The starting design is a 118-residue nanobody that sits across helices and adjoining loops of a response regulator from Rhodocyclales. All structures and changes in binding described here are predictions, not measurements.

Target sequence: MPSPATILLVDDSRASRMLCASVMRSQRPDLNLLEAGNGEAALEILSTARPDLAVLDMNMPGISGLELAEKIRVSHPDITLALLTANVQEAIQRRAAGLGVRFFRKPIGEAVISDILQLLD

Starting nanobody: QVQLVESGGGLVQAGGSLRLSCAASRSISSLFLMGWYRQAPGKQRELVADILGLGSTDYADSVKGRFTIARDNAKNTAYLQMNSLKPEDTAVYYCNAFSSRNPGEELWGQGTQVTVSS

A model of the two together, with the target as the first chain:
């Protein structure tokens, strides 16, 4: 039996993280979920954990989700990255693609979460 | 409100160099993506180069190897070093940035003219 997948959720909105986690667990009850409220906290978690997937919000205080993705690609190139954001500007999507980050649009719901979870397969 | 002001444009002979600067009225640490676009008469505005906060860069194919983008957060400034200039580089160059503090906010400078004579 394969080990449960581990997902790191990074979003400065506790409500968004709770909704995302709830929908993810409803679709895959055996996920191991790690949470961070900002980029610094996310990097601290990554110093001791190796998630299979990190789901990043774009607009956060401190560093943006795209800046966080840039850091993760340098330090942890093997982690699958998804950007889940209300921000759909072309420049952001292009730079996400250049970093090998999969781009997903808010609002959080069953369909977008299903698509994100397929990245584990 | 963050303002972007370009400088360093002008007239230069083919083969010459110019350095464009884009000064921000506030700290650029909240500007997660800064870049330069250009627009020649009768053409669409096109990406020239952009740079992320840690220095990851992207360049238009037409300028690779000739242009270099950099940012200096201590001076609240982004730079475009333009070497080996060609007449086809003649355009108005615009600084562009995106702020993480105000989601979706896209910022533009007023533009600076670069003219490359043959």
């Amino acid at each position: 039996m394969p080990s449960p997948a581990t997902i790191l959720l990074v979003d400065d909105s506790r409500a968004s993280r709770m909704l995302c986690a709830s929908v993810m667990r409803s679709q895959r009850p055996d996920l191991n979920l790690l949470e961070a409220g900002n980029g610094e906290a996310a990097l601290e978690i990554l110093s001791t954990a190796r998630p299979d997937l990190a789901v990043l919000d774009m607009n956060m205080p401190g560093i943006s989700g795209l800046e966080l993705a840039e850091k993760i690609r340098v330090s942890h190139p093997d982690i699958t990255l998804a950007l889940l954001t209300a921000n759909v500007q072309e420049a952001i999507q292009r730079r996400a693609a250049g970093l090998g980050v999969r781009f997903f649009r808010k609002p959080i719901g069953e369909a977008v979460i299903s698509d994100i979870l397929q990245l584990l397969d | 409100q963050v303002q972007l002001v370009e400088s360093g444009g002008g007239l230069v002979q083919a083969g010459g160099s110019l350095r464009l600067s884009c000064a921000a009225s506030r700290s650029i640490s909240s500007l997660f993506l800064m870049g330069w676009y250009r627009q020649a008469p009768g053409k669409q505005r096109e990406l020239v180069a952009d740079i992320l906060g840690l220095g990851s860069t992207d360049y238009a194919d037409s300028v690779k190897g000739r242009f270099t983008i950099a940012r200096d957060n201590a001076k609240n400034t982004a730079y475009l070093q333009m070497n080996s200039l060609k007449p086809e580089d003649t355009a108005v160059y615009y600084c562009n940035a995106f702020s993480s503090r105000n989601p979706g906010e896209e910022l533009w400078g007023q533009g600076t003219q670069v003219t490359v004579s043959s």

Numbering runs sequentially along each chain, not by an antibody scheme, and residues belong to the nanobody unless assigned to the target. In CDR1, F32 rests against target M58, S64, L66, E67 and I92, and L33 against target A91 and R95. In CDR2, D50 forms salt bridges with target R94 and R95, D58 also pairs with that R94, and L52, L54 and S56 gather around target E70. In CDR3, F98 covers target Q89, A91 and I92, while P103 and G104 meet the target's loops. This design is the first baseline, and each mutant is built on and compared with the baseline then current.

## Mutant 1

When L52->I, L54->D, G55->W and G104->S are introduced, predicted binding declines. In the baseline, L52 lies against target L66, E70 and R95, and L54 against target E70 and K71. The mutant cannot be placed reliably, so its contacts are unknown. An aspartate beside target E70 may be repelled, but no swap is isolated, and none is kept.

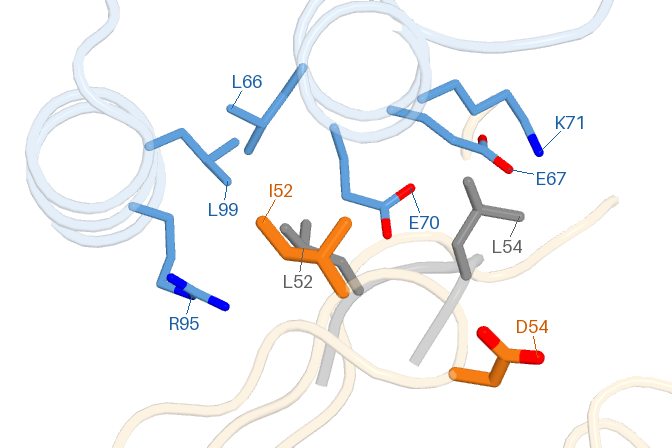
L52->I and L54->D near target L66, E70, K71 and R95, with old side chains gray, new ones orange and target residues blue. Only one of the repeated predictions is pictured each time, with dashes for its possible hydrogen bonds; some don't hold up in repeat predictions, and the text doesn't count them.

## Mutant 2

In our computational screen, F32->Y, L52->K, S56->D and G104->D together are predicted to weaken binding greatly. No dependable pose emerges, and the baseline stands. Lysine may bury a charge where L52 touched target L66 and R95, and tyrosine adds a hydroxyl that the partly nonpolar site of F32 may not accommodate.

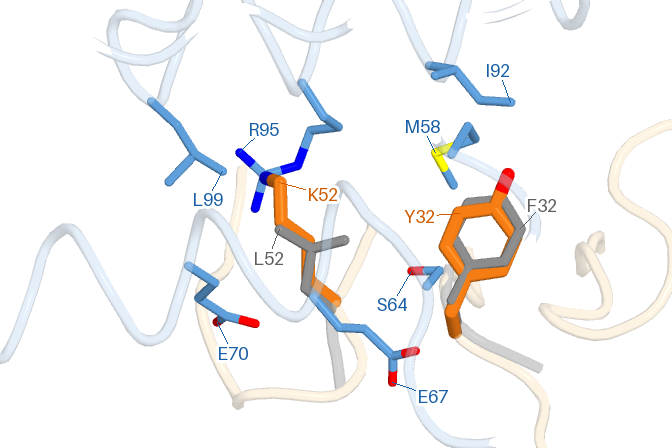
F32->Y and L52->K, laid onto the baseline pose, near target M58, E70, I92 and R95.

## Mutant 3

Due to G53->H, S56->N and S100->D, the modelled interaction is reinforced. S100 only grazed the target, whereas D100 lies against target I63 and hydrogen-bonds to the backbone and side chain of target S64, despite the like charge of target E67 nearby. H53 adds packing against target E67 and a backbone hydrogen bond to target E70. N56 keeps the bonds to target R95 but gives up those to target E70. The new contacts plausibly outweigh that loss, and all three swaps enter the baseline.

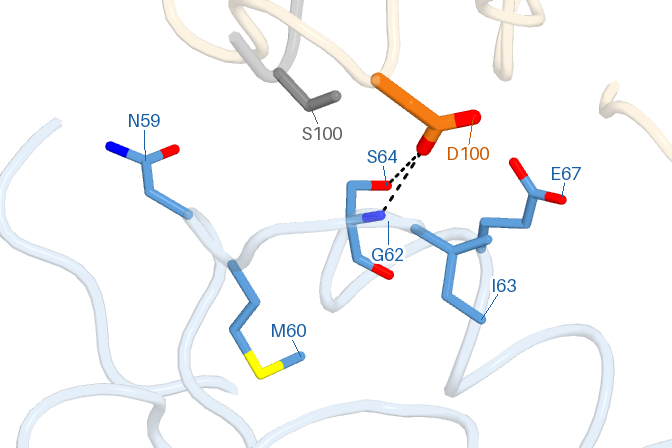
S100->D beside target G62, I63, S64 and E67.

## Mutant 4

If F32->S, L33->K, D58->W and F98->L are made, binding is likely to be much poorer. The swaps remove both aromatic rings from target I92, take away the D58 charge that paired with target R94, and put a lysine near target R95. With the new pose uncertain, any of these could be responsible. The baseline is unchanged.

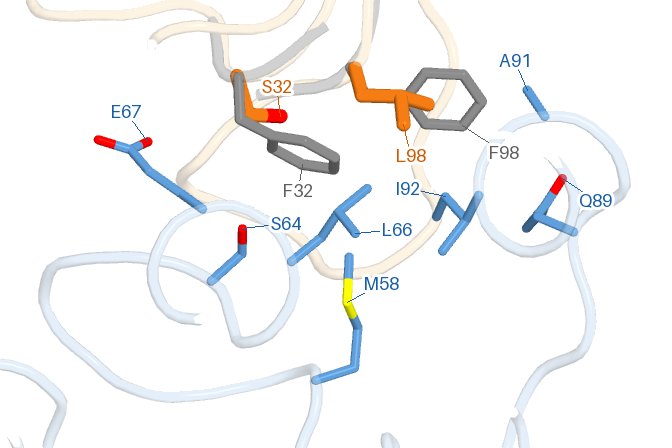
F32->S and F98->L, laid onto the baseline pose, near target M58, L66, Q89 and I92.

## Mutant 5

When D50->Q, L54->R, N56->K and P103->E are introduced, predicted binding falls sharply. No reliable placement is found, and the swaps are dropped. Glutamine cannot replace the salt bridges from D50 to target R94 and R95, and the new positive charges may repel target K71 and R95. Glutamate also replaces a compact proline that fitted against target M58, N59 and S64.

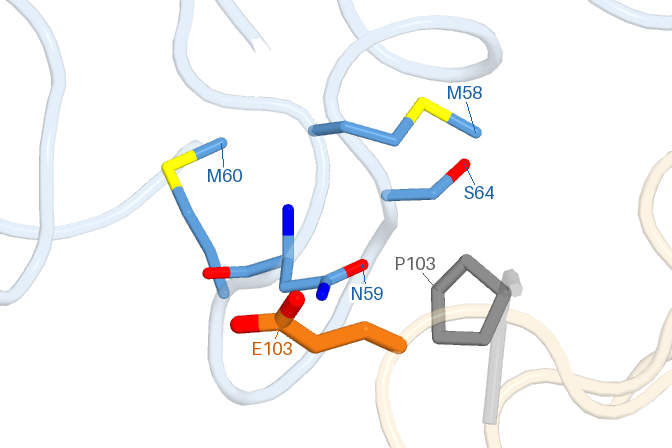
P103->E, laid onto the baseline pose, near target M58, N59, M60 and S64.

## Mutant 6

In the screen, D50->G, H53->R, T57->P and P103->L are predicted to weaken binding severely. The acid facing target R94 and R95 is again removed, and glycine and proline could reshape CDR2, although T57 itself hardly reached the target. Without a trustworthy pose these remain inferences. The baseline stands.

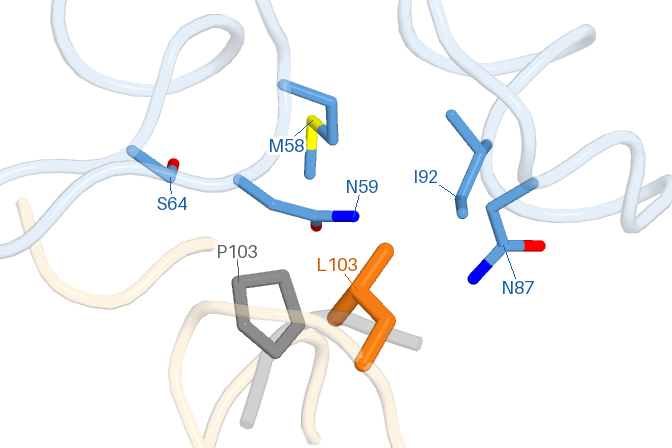
P103->L near target M58, N59, S64 and N87.

## Mutant 7

Due to G104->N alone, the predicted interaction is strengthened. Glycine offered only a backbone hydrogen bond to target Q89. Asparagine keeps it, hydrogen-bonds to target N59 and N87, and rests against the latter. A short polar side chain appears well matched to these loop amides, reaching partners that glycine cannot. The swap is carried forward.

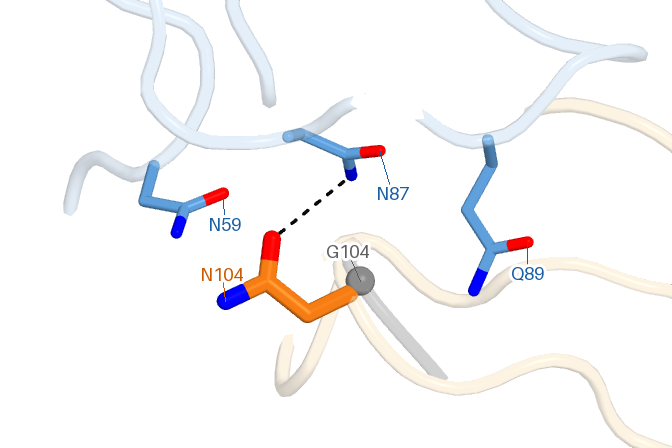
G104->N among target N59, N87 and Q89.

## Mutant 8

If L54->D is made alone, binding is likely to be far poorer. Leucine lay along target E70 and K71, whose charged tips sit on nonpolar stems. The mutant's pose is unresolved, but aspartate probably sacrifices that packing and repels the glutamate. This swap could also account for mutant 1, although the contacts do not explain why that decline is smaller. L54 stays.

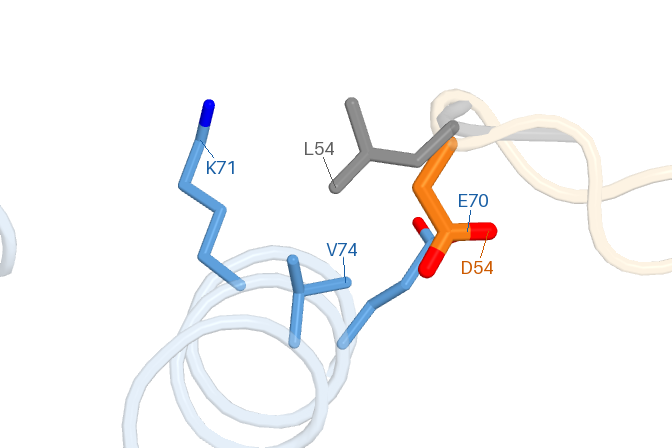
L54->D, laid onto the baseline pose, beside target E70, K71 and V74.

## Mutant 9

When L54->I, G55->Y, D58->E and F98->I are introduced, computed binding declines steeply. The mutant has no convincing pose and is set aside. Most of these swaps preserve chemical class but alter shape or reach, which may matter where D58 meets target R94 and F98 covers target Q89, A91 and I92. Tyrosine may also crowd the turn beside target E70.

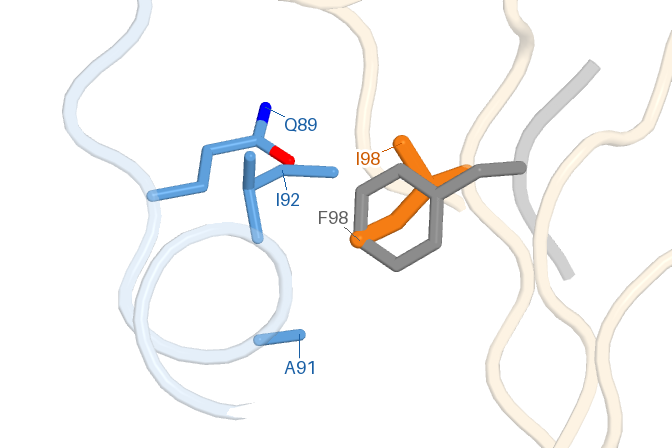
F98->I beside target Q89, A91 and I92.

## Mutant 10

In the screen, S30->N, F32->Y, L33->H and D100->E are predicted to weaken binding greatly. In the baseline, which is retained, S30 hydrogen-bonds to target E67 and D100 to target S64. The new contacts cannot be assigned, but the longer glutamate might overshoot its partner, and the packing positions 32 and 33 both become more polar.

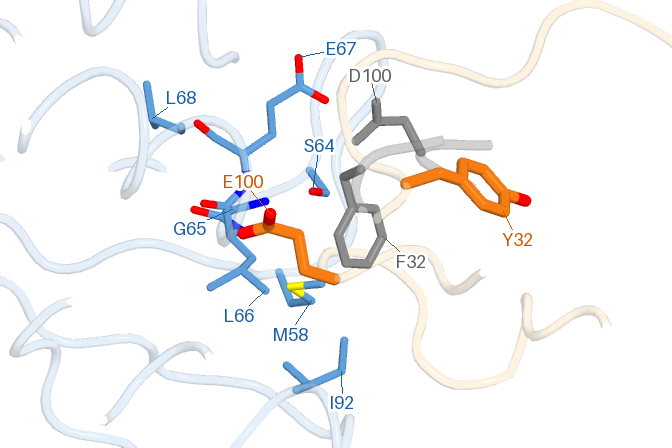
D100->E and F32->Y, laid onto the baseline pose, near target M58, S64, L66 and E67.

## Mutant 11

Due to F98->V, the modelled interaction is undermined. Phenylalanine spanned target Q89, A91 and I92, but valine reaches only the last. Elsewhere, F32 loses target M58 and S64, and framework L47 loses target R94. Gains such as L33 against target A91 and an R101 hydrogen bond to the backbone of target G62 apparently do not compensate. The broad ring may help seat the whole nanobody, and F98 stays.

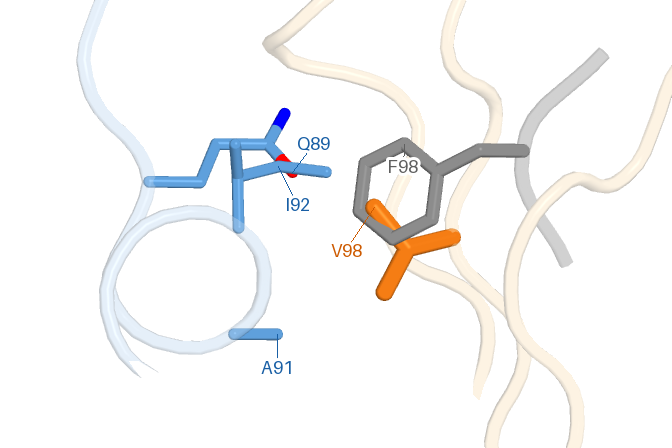
F98->V beside target Q89, A91 and I92.

## Mutant 12

If L54->H, N104->H and E106->Y are made, binding is expected to be much poorer. The pose is indeterminate and the baseline stands. Histidine may fit badly where N104 bonded to target N59 and N87, and it is a more polar partner than L54 for the stems of target E70 and K71. The effect of replacing E106, which lay against target Q89, cannot be separated.

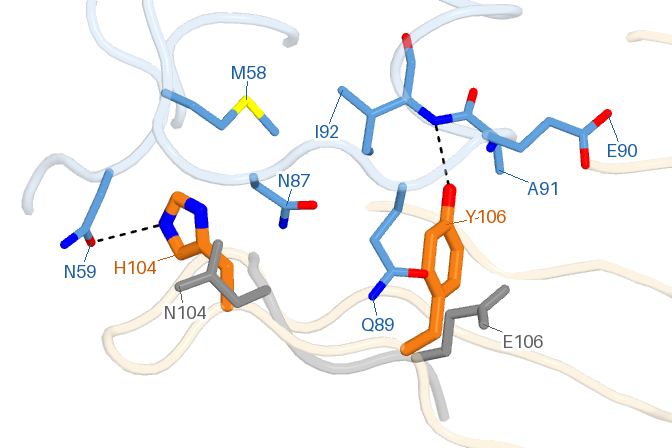
N104->H and E106->Y near target N59, N87, Q89 and E90.

## Mutant 13

When F98->Q is introduced, predicted binding declines. Like valine, glutamine keeps target I92 but loses target Q89 and A91. F32 again slips from target M58 and S64, and S30 loses its bond to target E67, although F32, L33 and D100 find other packing. Similar results from a nonpolar and a polar replacement suggest that the ring's shape is what matters. The swap is dropped.

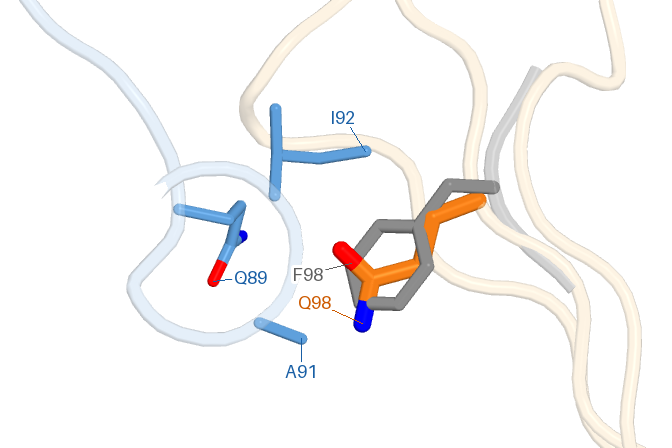
F98->Q beside target Q89, A91 and I92, with the baseline laid onto the mutant's pose.

## Mutant 14

In the screen, S30->K, H53->R, F98->Y and N104->D are predicted to strengthen binding. K30 and R53 both form salt bridges with target E67, where serine offered a hydrogen bond and histidine only packing. Y98 preserves the aromatic cover on target Q89, A91 and I92, and D104 preserves the bonds to target N59, N87 and Q89. Charge pairing is the likeliest explanation, though no swap is isolated. All four enter the baseline.

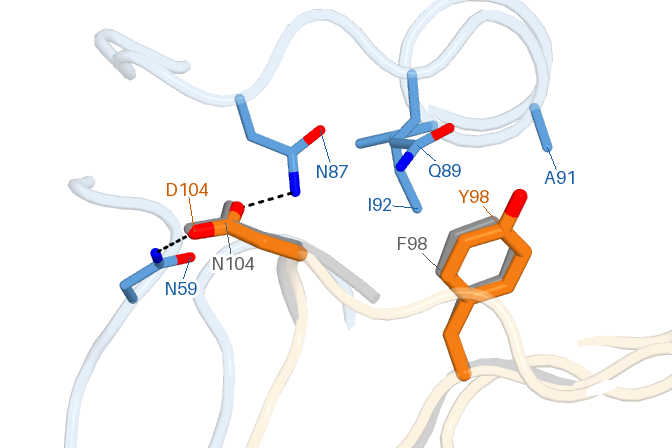
N104->D and F98->Y near target N59, N87, Q89, A91 and I92.

## Mutant 15

With R53->H, the modelled interaction is essentially undisturbed. Histidine loses the salt bridge to target E67 but still lies against it and keeps the backbone hydrogen bond to target E70. K30 meanwhile gains packing on target E67 and a bond to the backbone of target G62. The arginine's salt bridge thus seems dispensable, at least with K30 present. The baseline keeps R53.

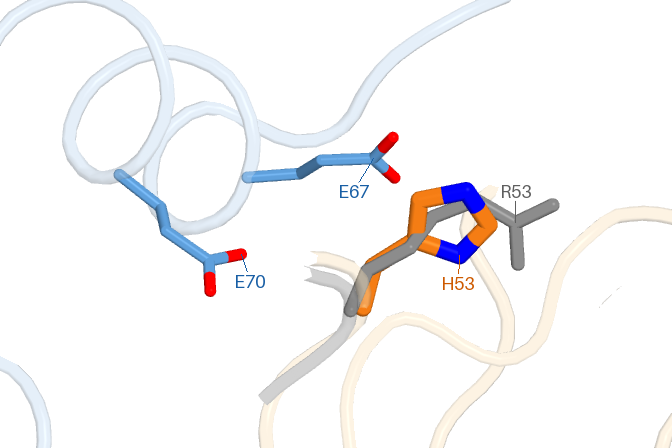
R53->H beside target E67 and E70.

## Mutant 16

If F32->Y, L52->A and L54->Y are made, binding is likely to be far poorer. Alanine is probably too small to fill the space L52 occupied among target L66, E70, R95 and L99, while the tyrosines may crowd sites that suit F32 and L54. No credible pose is available to test this, and the swaps are discarded.

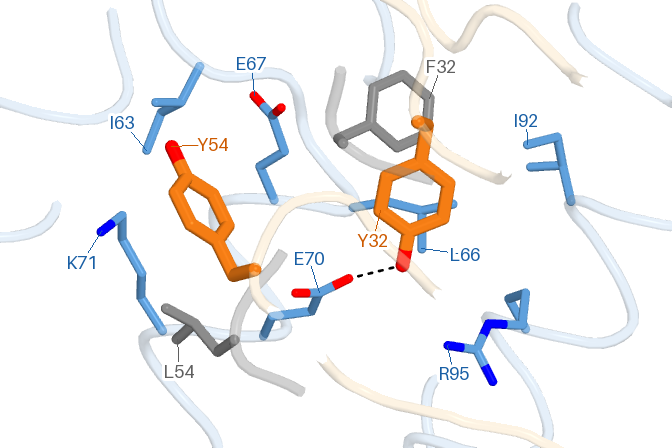
F32->Y and L54->Y near target L66, E70, K71 and I92.

## Mutant 17

When L33->F, L54->W and Y98->D are introduced, predicted binding drops sharply. The mutant's position is uncertain, and the baseline stands. Removing the ring at 98 probably contributes, as in mutants 11 and 13. The larger aromatics may also fit poorly where leucines met target R95, E70 and K71.

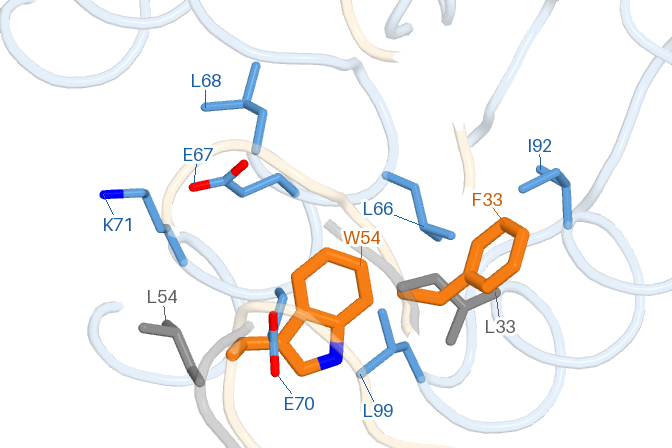
L54->W and L33->F, laid onto the baseline pose, near target L66, E70, K71 and I92.

## Mutant 18

In the screen, F32->H, N56->F, D58->T and D100->Q are predicted to weaken binding greatly. The swaps put a polar ring by target L66 and I92, remove an acid paired with target R94, and lengthen the side chain bonded to target S64. N56 held target R95 through a backbone bond, so the effect there is less clear. No firm pose distinguishes these causes, and nothing is kept.

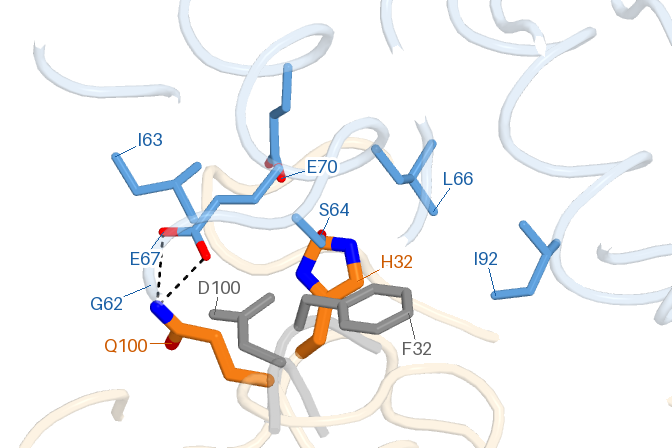
F32->H and D100->Q near target I63, S64, L66 and I92.

## Mutant 19

Due to L33->V, N56->E and Y98->L, the predicted interaction is severely undermined. The complex cannot be modelled with confidence. Valine may fall short of target R95, and leucine lacks the flat face that covered target Q89, A91 and I92. Glutamate could pair with target R95 but might equally be repelled by target E70. The baseline is retained.

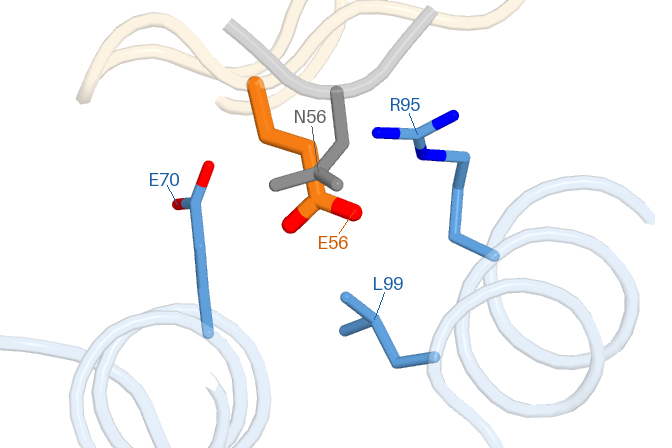
N56->E near target E70, R95 and L99.

## The resulting design

Mutant 14 is the best design overall, and is predicted to bind far better than the start, with moderate confidence in its modelled interface. Its net swaps are S30->K, G53->R, S56->N, F98->Y, S100->D and G104->D.

Final nanobody: QVQLVESGGGLVQAGGSLRLSCAASRSISKLFLMGWYRQAPGKQRELVADILRLGNTDYADSVKGRFTIARDNAKNTAYLQMNSLKPEDTAVYYCNAYSDRNPDEELWGQGTQVTVSS

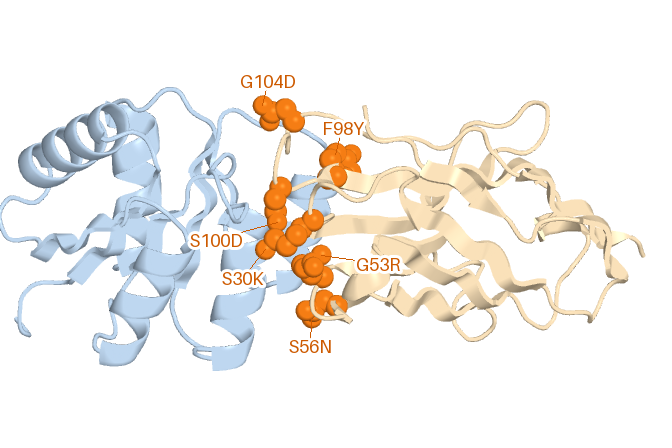
The whole final complex, with the target pale blue, the nanobody pale orange and side chains that differ from the start as orange spheres.

The predictions favor a closely fitted nonpolar center: F32 on target M58, L66 and I92, L52 on target L66 and L99, L54 along target E70 and K71, and phenylalanine or tyrosine at 98 across target Q89, A91 and I92. Single swaps support the choices at 54 and 98, whereas the case for 32 and 52 rests on contacts and combined swaps.

Around this center they favor polar groups matched to the local surface. Position 104 suits asparagine, the only isolated gain, or aspartate, either of which bonds to target N59 and N87. Less direct evidence supports D100 at target S64, D50 at target R94 and R95, D58 at target R94, and a positive charge near target E67, with K30 accompanied about equally well by arginine or histidine at 53.

The predictions disfavor an acid at 54 and loss of the ring at 98. More tentatively, they advise against making 32 or 33 more polar, shrinking or charging 52, and removing the acids that face the target's arginines.